# Designing a minibinder against an Asp23/Gls24 family protein

A methionine on a strand of the target marks this site, next to helices that carry valine, isoleucine and threonine side chains. The target is a bacterial envelope stress response protein of the Asp23/Gls24 family, and the binder has 94 residues.

Target sequence: MSDLHVDGMGVSAGVVETIVAIATQEVDGVASVGSAKVSGLRGMISNKVSGNTGIDVHIGENDHLTIAVHIVALYGAVLPELAESVRAAISDAVTTQVGAHIDSIDVYVEGLKRDR

Starting binder: MFEVYVNEDGNPYALIIKHKGKRYKFIFRFNGSYLDLLKIPKEVSKRARKFFKKNFRFVGKPPSVKLKKVPLSKLPPSKLRFFRIFVFLFKALN

In silico complex, binder last:
Amino acid sequence: MSDLHVDGMGVSAGVVETIVAIATQEVDGVASVGSAKVSGLRGMISNKVSGNTGIDVHIGENDHLTIAVHIVALYGAVLPELAESVRAAISDAVTTQVGAHIDSIDVYVEGLKRDR
Amino acid sequence: MFEVYVNEDGNPYALIIKHKGKRYKFIFRFNGSYLDLLKIPKEVSKRARKFFKKNFRFVGKPPSVKLKKVPLSKLPPSKLRFFRIFVFLFKALN
Repeated sequence: MSDLHVDGMGVSAGVVETIVAIATQEVDGVASVGSAKVSGLRGMISNKVSGNTGIDVHIGENDHLTIAVHIVALYGAVLPELAESVRAAISDAVTTQVGAHIDSIDVYVEGLKRDR
Repeated sequence: MFEVYVNEDGNPYALIIKHKGKRYKFIFRFNGSYLDLLKIPKEVSKRARKFFKKNFRFVGKPPSVKLKKVPLSKLPPSKLRFFRIFVFLFKALN
């Protein structure tokens, strides 16, 4: 099963991915979750149907999470600080809401977006 | 905020979410470590409805039974956590 079990209750990977996406998008300096290259018309159709493009949650046999998130950053963001802010936001959201243990959070900056 | 109601036999549960001046009533049946979503209110957005149907088992057959309000402090911690997650997702997606 691809469900995470916390206190005997199953939570799907899609739920965890959505919590991660929300937390990531709220961080100052994040323009979007996912790659700019996937945001085209074809990617939009696929992403809307499948959900959280750019976020990979792996649920290990011990119910520990490995999380990878792909973002587009705003111009002017200090990328090492942005990545740490994203990791902190994800860690806080998952720990507080889901109550699961996280083995690692990897942040991949796929591109930059100019605000003009 | 939200309110929880339950049948005297322990199932089903109703979750009432007040959001932007509207009341949304979801009905669940808990089956051990998993659940069935028995009702998604018609007022829920298309995006949120699609998400809930994808990530939860939607059965769509709510029984006609009497439900009584349950204080959140009396809920088992696992169900309280689940309801909090569900409310968070609803408010974010709806």

Every structure and effect described here comes from prediction, not measurement. Each mutant carries swaps in the binder and is compared with the parent sequence, the best design up to that point.

## 1. F82A + L89F

Problem: On the binder's second helix, F82 grazes target M9, and L89 rests against target V15 and T18. What happens when the first shrinks and the second grows?

Solution: The mutant is predicted to be strongly damaging, and the parent sequence stays. The model cannot place it reliably. A rigid ring may fit poorly where leucine sits, though removing the ring at 82 could also matter.

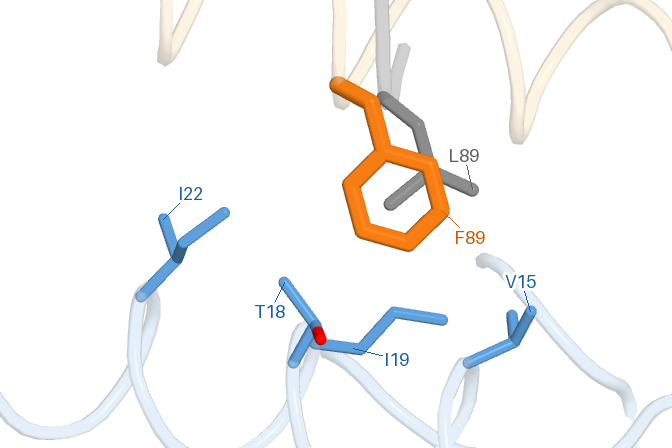
L89F near target V15, T18, I19 and I22, with the old side chain gray, the new one orange and target residues blue. Only one of the repeated predictions is pictured each time, with dashes for its possible hydrogen bonds; the text follows the consensus of the predictions, so the two can differ.

## 2. L89R + A92L

Problem: Binder L89 meets target V15 and T18, while A92, a turn further along, touches target I22. Can these positions take arginine and leucine?

Solution: This pair is predicted to be highly damaging and is dropped. No dependable arrangement emerges. Arginine brings charge to a largely nonpolar patch, and leucine may need more room than alanine leaves.

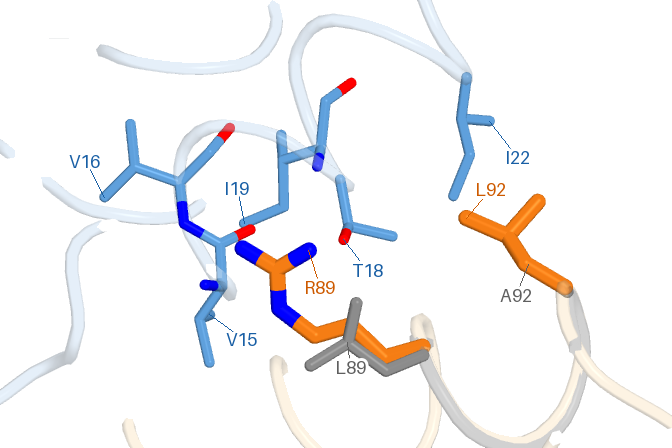
L89R + A92L, overlaid on the parent's pose, near target V15, T18, I19 and I22.

## 3. L72K + I85G

Problem: Binder L72 lies in a loop with no lasting target contact, and I85, on the second helix, leans against target Q97. What do lysine and glycine do here?

Solution: The change is predicted to be advantageous, and this mutant becomes the parent sequence. K72 makes no steady contact, and G85 only brushes Q97. Elsewhere, binder Y34 gains a hydrogen bond to target D3 and packing with D3 and G10, while binder F51, N55 and S78 each lose an interaction. A small repositioning may explain the gain, but neither swap can be credited alone.

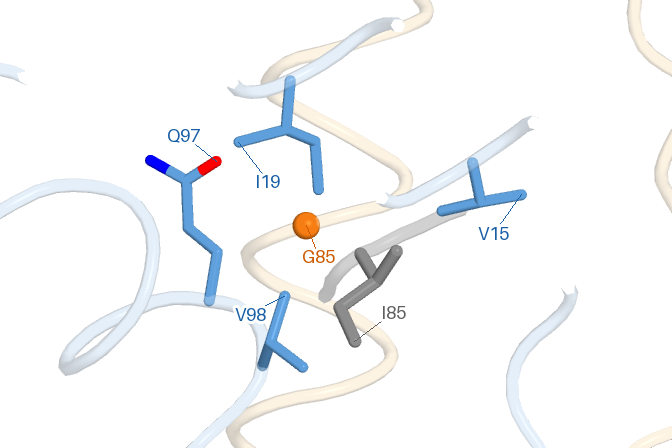
I85G near target V15, I19, Q97 and V98.

## 4. R47E + F88Y

Problem: Binder R47, on the first helix, touches target V49. F88, on the second, nestles among target I19, I22 and Q97. How do a charge reversal and an added hydroxyl fare?

Solution: Together they are predicted to be severely damaging, so neither is kept. The docking becomes uncertain. A hydroxyl may be costly to bury beside two isoleucines, and the shorter glutamate may not reach V49.

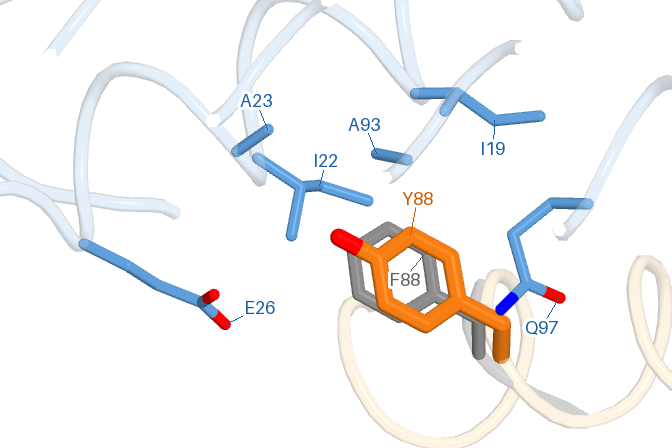
F88Y near target I19, I22, E26 and Q97.

## 5. F51L + A92G + L93I

Problem: Binder F51, on the first helix, contacts target T18. On the second, A92 contacts target I22 and L93 contacts target V49. Can all three be reshaped without adding charge?

Solution: The trio is predicted to be very damaging and is discarded. With no trustworthy model of the complex, the cause is open. Leucine and glycine offer less packing surface than the residues they replace, and glycine may also loosen the helix.

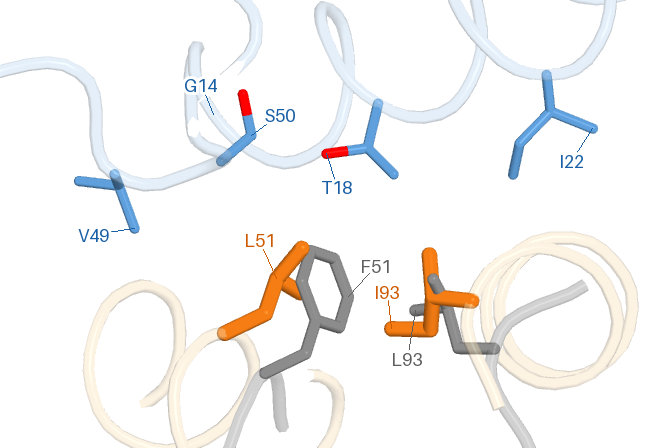
F51L + L93I near target G14, T18, I22 and V49.

## 6. L35V + N55L

Problem: Binder L35, on a strand, touches target M9. N55, on the first helix, lies against target G14 and makes a backbone hydrogen bond with target S12. What follows from valine and leucine?

Solution: The parent sequence stays, as the mutant is predicted to be strongly damaging. Its placement is unresolved. Leucine lacks asparagine's polar amide, which may suit the surroundings of S12, and valine may fall short of M9.

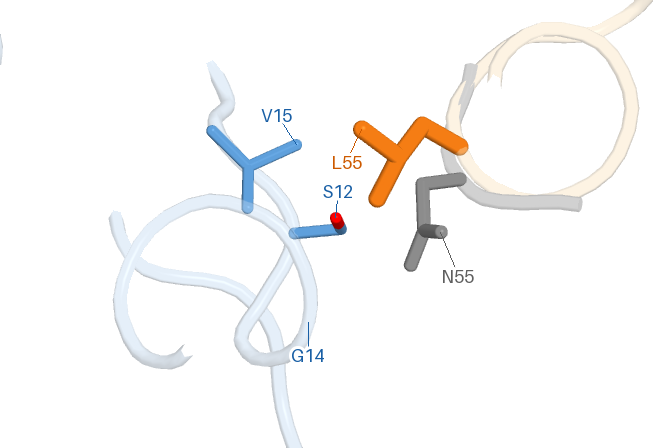
N55L, overlaid on the parent's pose, near target S12, G14 and V15.

## 7. F88I + L89I + A92R

Problem: On the binder's second helix, F88 contacts target I19, I22 and Q97, L89 contacts target T18 and I19, and A92 contacts I22. Does this face accept two isoleucines and an arginine?

Solution: The set is predicted to be heavily damaging and goes no further. No convincing complex forms in the model. Isoleucine branches close to the backbone and may not reproduce either original shape, while arginine puts bulk and charge beside I22.

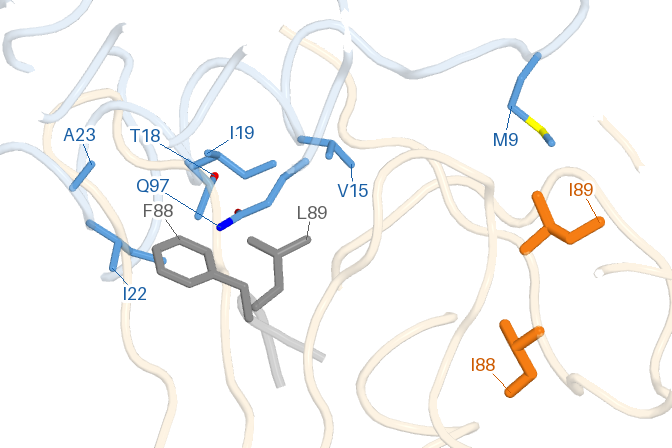
F88I + L89I, overlaid on the parent's pose, near target T18, I19, I22 and Q97.

## 8. S33G + V87A

Problem: Binder S33, in a loop, forms a backbone-to-backbone hydrogen bond with target G10. V87, on the second helix, has no regular partner. What does trimming both do?

Solution: The trimming is predicted to be advantageous, giving a new parent sequence. G33 keeps the bond, which needs no side chain, and A87 makes no steady contact. Binder Y34 adds a hydrogen bond to target H5, binder F51 regains target V15, and binder R84 bonds to the backbone of target T96. Glycine's flexibility may help the loop settle, although its effect is not separated from that of V87A.

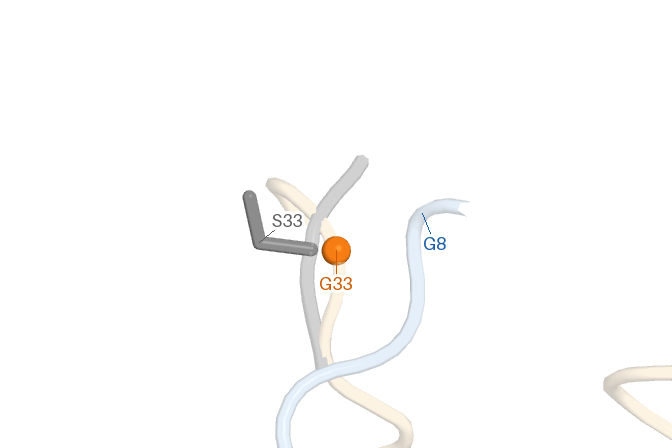
S33G near target G8.

## 9. G33R + Y34D

Problem: Binder G33 holds the backbone bond to target G10. Next door on a strand, Y34 hydrogen-bonds to target D3 and H5 and lies against D3 and G10. Can charged residues serve here?

Solution: These swaps are predicted to be severely damaging and are rejected. R33 now touches and bonds to H5, and D34 bonds to the backbone of G10, but the original backbone pairing and the D3 contacts disappear. Aspartate probably cannot replace the ring's packing, and its charge may repel D3.

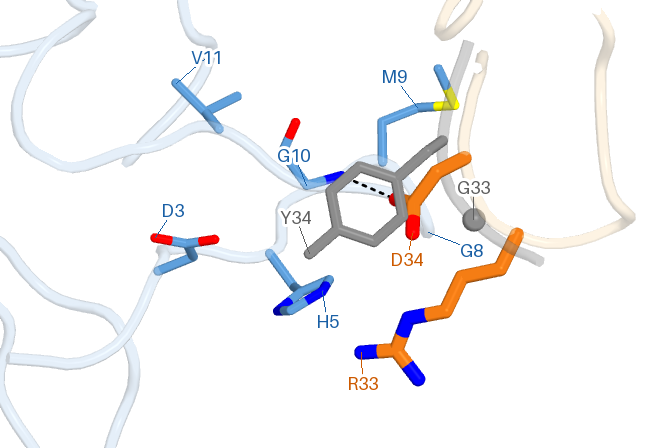
G33R + Y34D near target D3, H5, M9 and G10.

## 10. N55L + L89T

Problem: Binder N55 contacts target S12 and G14, and binder L89 contacts target T18 and I19. What if the polar position turns nonpolar and the nonpolar one polar?

Solution: The exchange is predicted to be highly damaging, leaving the parent sequence in place. The model settles on no clear orientation. Threonine offers less hydrophobic surface than leucine. N55L again appears in a damaging mutant, which suggests a preference for asparagine without proving it.

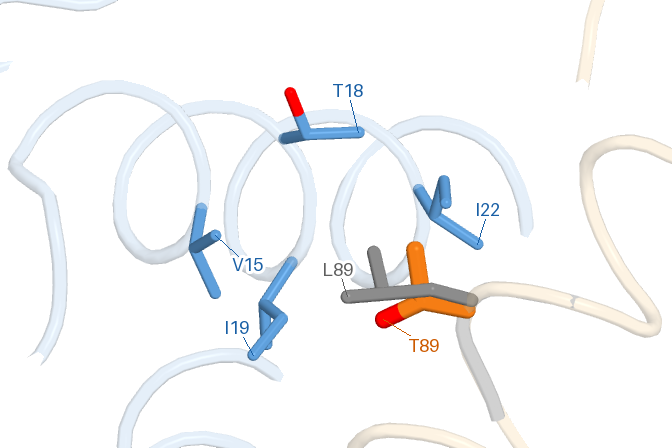
L89T, overlaid on the parent's pose, near target V15, T18, I19 and I22.

## 11. L35M + F82M

Problem: Binder L35 and F82 both touch target M9, from a strand and a helix respectively. How do two flexible methionines compare?

Solution: The pair is predicted to be damaging, though less so than the earlier losses, and is not kept. M82 reaches target V11 as well as M9, but M35 has no steady partner. Binder R81 gains contacts with target V98, while binder N55 and R84 lose their bonds to target S12 and T96. The losses may outweigh the added packing.

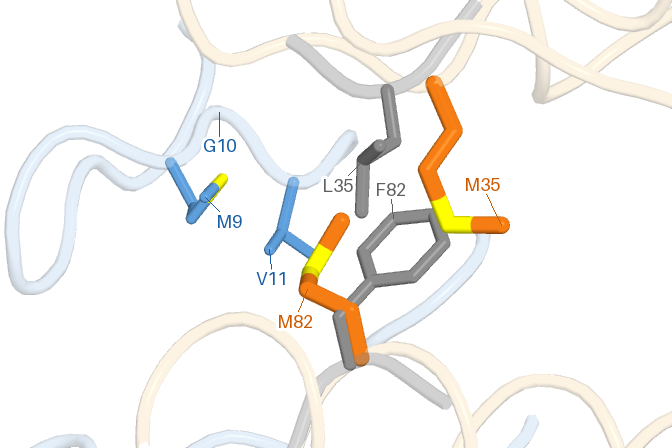
L35M + F82M near target M9, G10 and V11.

## 12. F58Y + F82M + G85I

Problem: Binder F58 sits in a loop without a steady contact, F82 touches target M9, and G85 skims target Q97. What comes of tyrosine, methionine and a return to isoleucine?

Solution: This combination is predicted to be advantageous and becomes the parent sequence. M82 spans target M9 and V11, I85 rests against Q97, and Y58 has no lasting partner. Binder R81 bonds to the backbone of target Q97 and V98 but leaves T96. Binder N55 trades its backbone bond with target S12 for another hydrogen bond to that residue, and binder L35 loses M9.

Fuller packing along the second helix is a plausible cause. However, F82M also occurs in damaging mutant 11, and glycine at 85 in advantageous mutant 3, so the accompanying swaps matter.

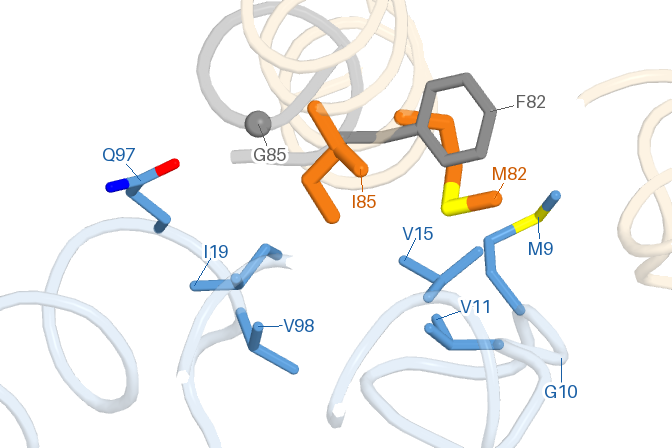
F82M + G85I near target M9, V11, Q97 and V98.

## 13. H19D + K79I + K91F

Problem: Binder H19, on a strand, and K79 and K91, on the second helix, have no persistent target contacts. Does changing their charge and hydrophobicity matter?

Solution: The swaps are predicted to be tolerated, with no clear gain, so the parent sequence stays. None engages the target steadily, which probably explains the result. Binder L35 regains target M9, while the bonds from binder Y34 to target H5 and binder R81 to target Q97 drop out.

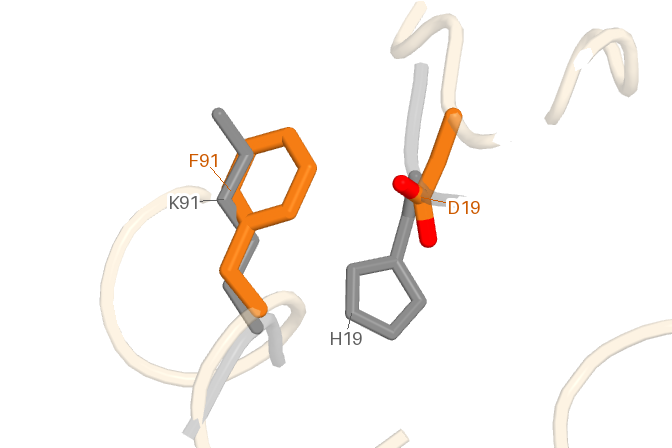
H19D + K91F, with no target residue close enough to draw.

## 14. Y34L + F51I + L89V

Problem: Binder Y34 bonds to target D3 and H5 and covers G10. Binder F51 and L89 both contact target V15 and T18. Can smaller aliphatic side chains do these jobs?

Solution: The mutant is predicted to be strongly damaging and is set aside. L34 only grazes target D3, M9 and G10, I51 merely brushes target V49, and V89 keeps T18 alone. Binder N55 also loses its bond to target S12. Leucine cannot make tyrosine's side-chain hydrogen bonds, and the other two swaps probably leave V15 poorly covered.

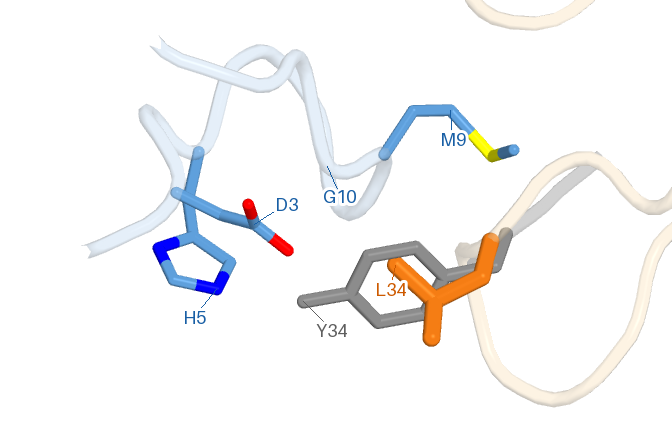
Y34L near target D3, H5, M9 and G10.

## 15. F51V + F56W + S78M

Problem: Binder F51 contacts target V15 and T18, and loop residue F56 also meets V15. S78, on the second helix, lightly touches target D7 and M9. What happens when one shrinks and two grow?

Solution: Redistributing the bulk is predicted to be very damaging, and the parent sequence is retained. W56 keeps V15 and M78 packs against D7 and M9, but V51 hardly reaches T18. Binder N55 gains contact with V15 as binder L89 loses it. All three replacements of F51 occur in damaging mutants, suggesting that its ring is hard to replace.

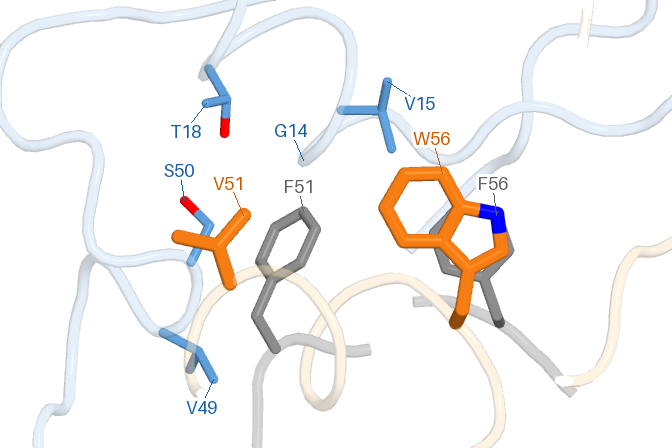
F51V + F56W near target G14, V15, T18 and V49.

## 16. K25E + S64K

Problem: Neither binder K25, on a strand, nor S64, in a loop, has a regular target partner. What is the effect of altering their charges?

Solution: The result is essentially unchanged: the pair is predicted to be tolerated but is not adopted. Binder R81 loses its bond to target Q97. Neither new residue makes a steady contact, so their charges probably matter little to the interface.

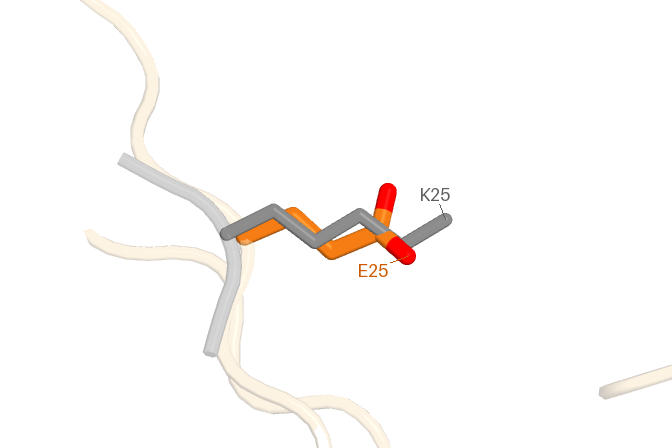
K25E, with no target residue close enough to draw.

## 17. R81K + L89Y

Problem: Binder R81, on the second helix, bonds to the backbone of target Q97 and V98 and rests against V98. Binder L89 meets target V15 and T18. Can lysine and tyrosine stand in?

Solution: They are predicted to be severely damaging and are not carried forward. The binder's position is left in doubt. Lysine keeps the charge but lacks arginine's broad array of hydrogen-bond donors, and tyrosine may be the wrong shape for the space at 89.

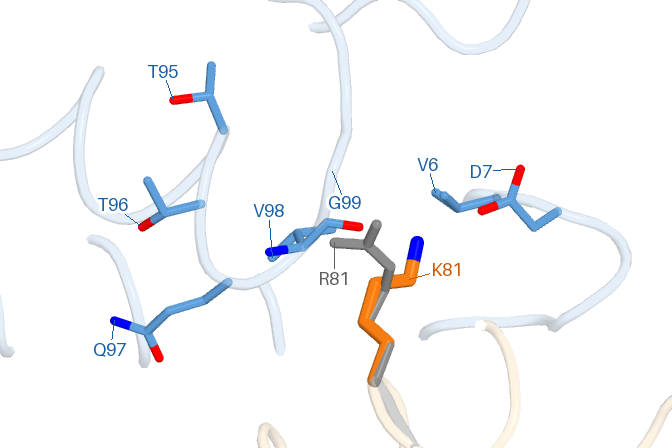
R81K, overlaid on the parent's pose, near target D7, T96, Q97 and V98.

## 18. N7D + K79I

Problem: Binder N7, in a loop, and K79, on the second helix, lack steady contacts. How does the design respond to aspartate and isoleucine?

Solution: With little difference either way, the mutant is predicted to be tolerated, and the parent sequence stands. Binder L35 picks up target M9. Both swapped positions remain unengaged, which likely accounts for the neutral result.

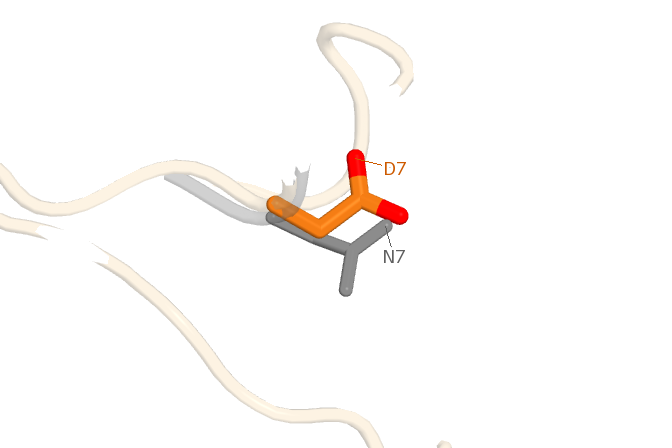
N7D, with no target residue close enough to draw.

## 19. F30M + L89W

Problem: Binder F30, on a strand, contacts target M9, and binder L89 contacts target V15 and T18. What do a flexible chain and a double ring bring?

Solution: This mutant is predicted to be highly damaging and is dropped. It has no reliable modelled placement. Tryptophan may crowd the target helix, and methionine removes a flat surface beside M9. Since smaller residues at 89 also occur in damaging mutants, leucine's particular shape seems more relevant than size alone.

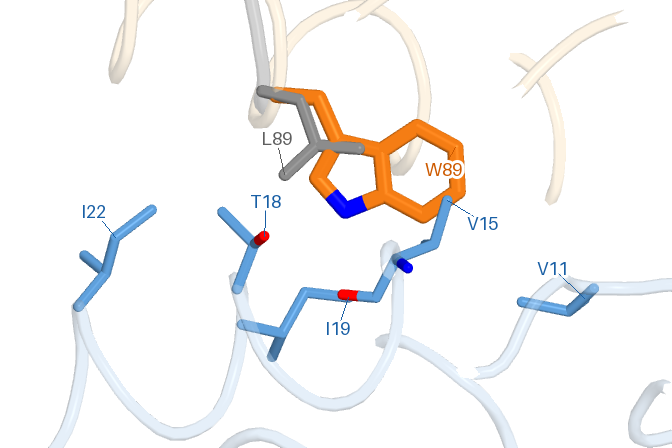
L89W, overlaid on the parent's pose, near target V15, T18, I19 and I22.

## The resulting design

Mutant 12 is the best overall. It is predicted to be far better than the starting binder, with a confidently modelled interface. It carries S33G + F58Y + L72K + F82M + V87A, and position 85 is back to isoleucine.

Final binder: MFEVYVNEDGNPYALIIKHKGKRYKFIFRFNGGYLDLLKIPKEVSKRARKFFKKNFRYVGKPPSVKLKKVPKSKLPPSKLRMFRIFAFLFKALN

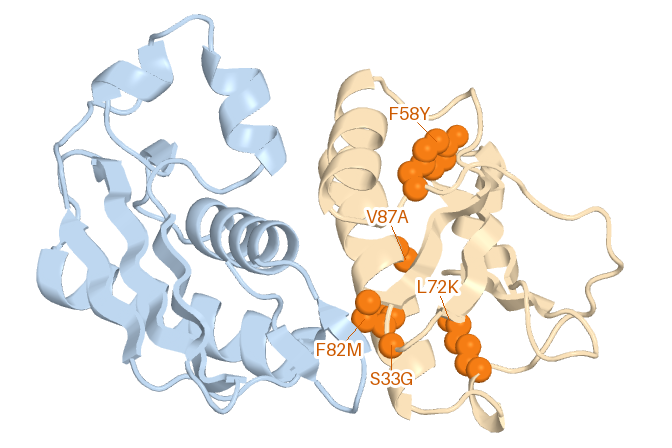
The whole final complex, with the target pale blue, the binder pale orange and side chains that differ from the start as orange spheres.

## What this target wants

The predictions favor a close, nonpolar fit to the target helix bearing V15, T18 and I22. Binder F51 and L89 cover V15 and T18, F56 adds to V15, and F88 and the small A92 meet I22. Nearby, binder F30 and M82 contact target M9, with M82 extending to V11, while binder I85 and F88 rest against target Q97.

Around that packing, the predictions favor specific polar partners. Binder G33 pairs its backbone with target G10, and Y34 offers a ring and hydrogen bonds to target D3 and H5. Asparagine at binder 55 serves target S12, and arginine at binder 81 reaches the backbone of target Q97 and V98.

They disfavor smaller side chains at binder 51, loss of the tyrosine at 34, and changes of shape or polarity at 88, 89 and 92. The swaps tried at binder 7, 19, 25, 64, 79 and 91 appear tolerated. Because every mutant combines swaps, each preference for a single position remains an inference.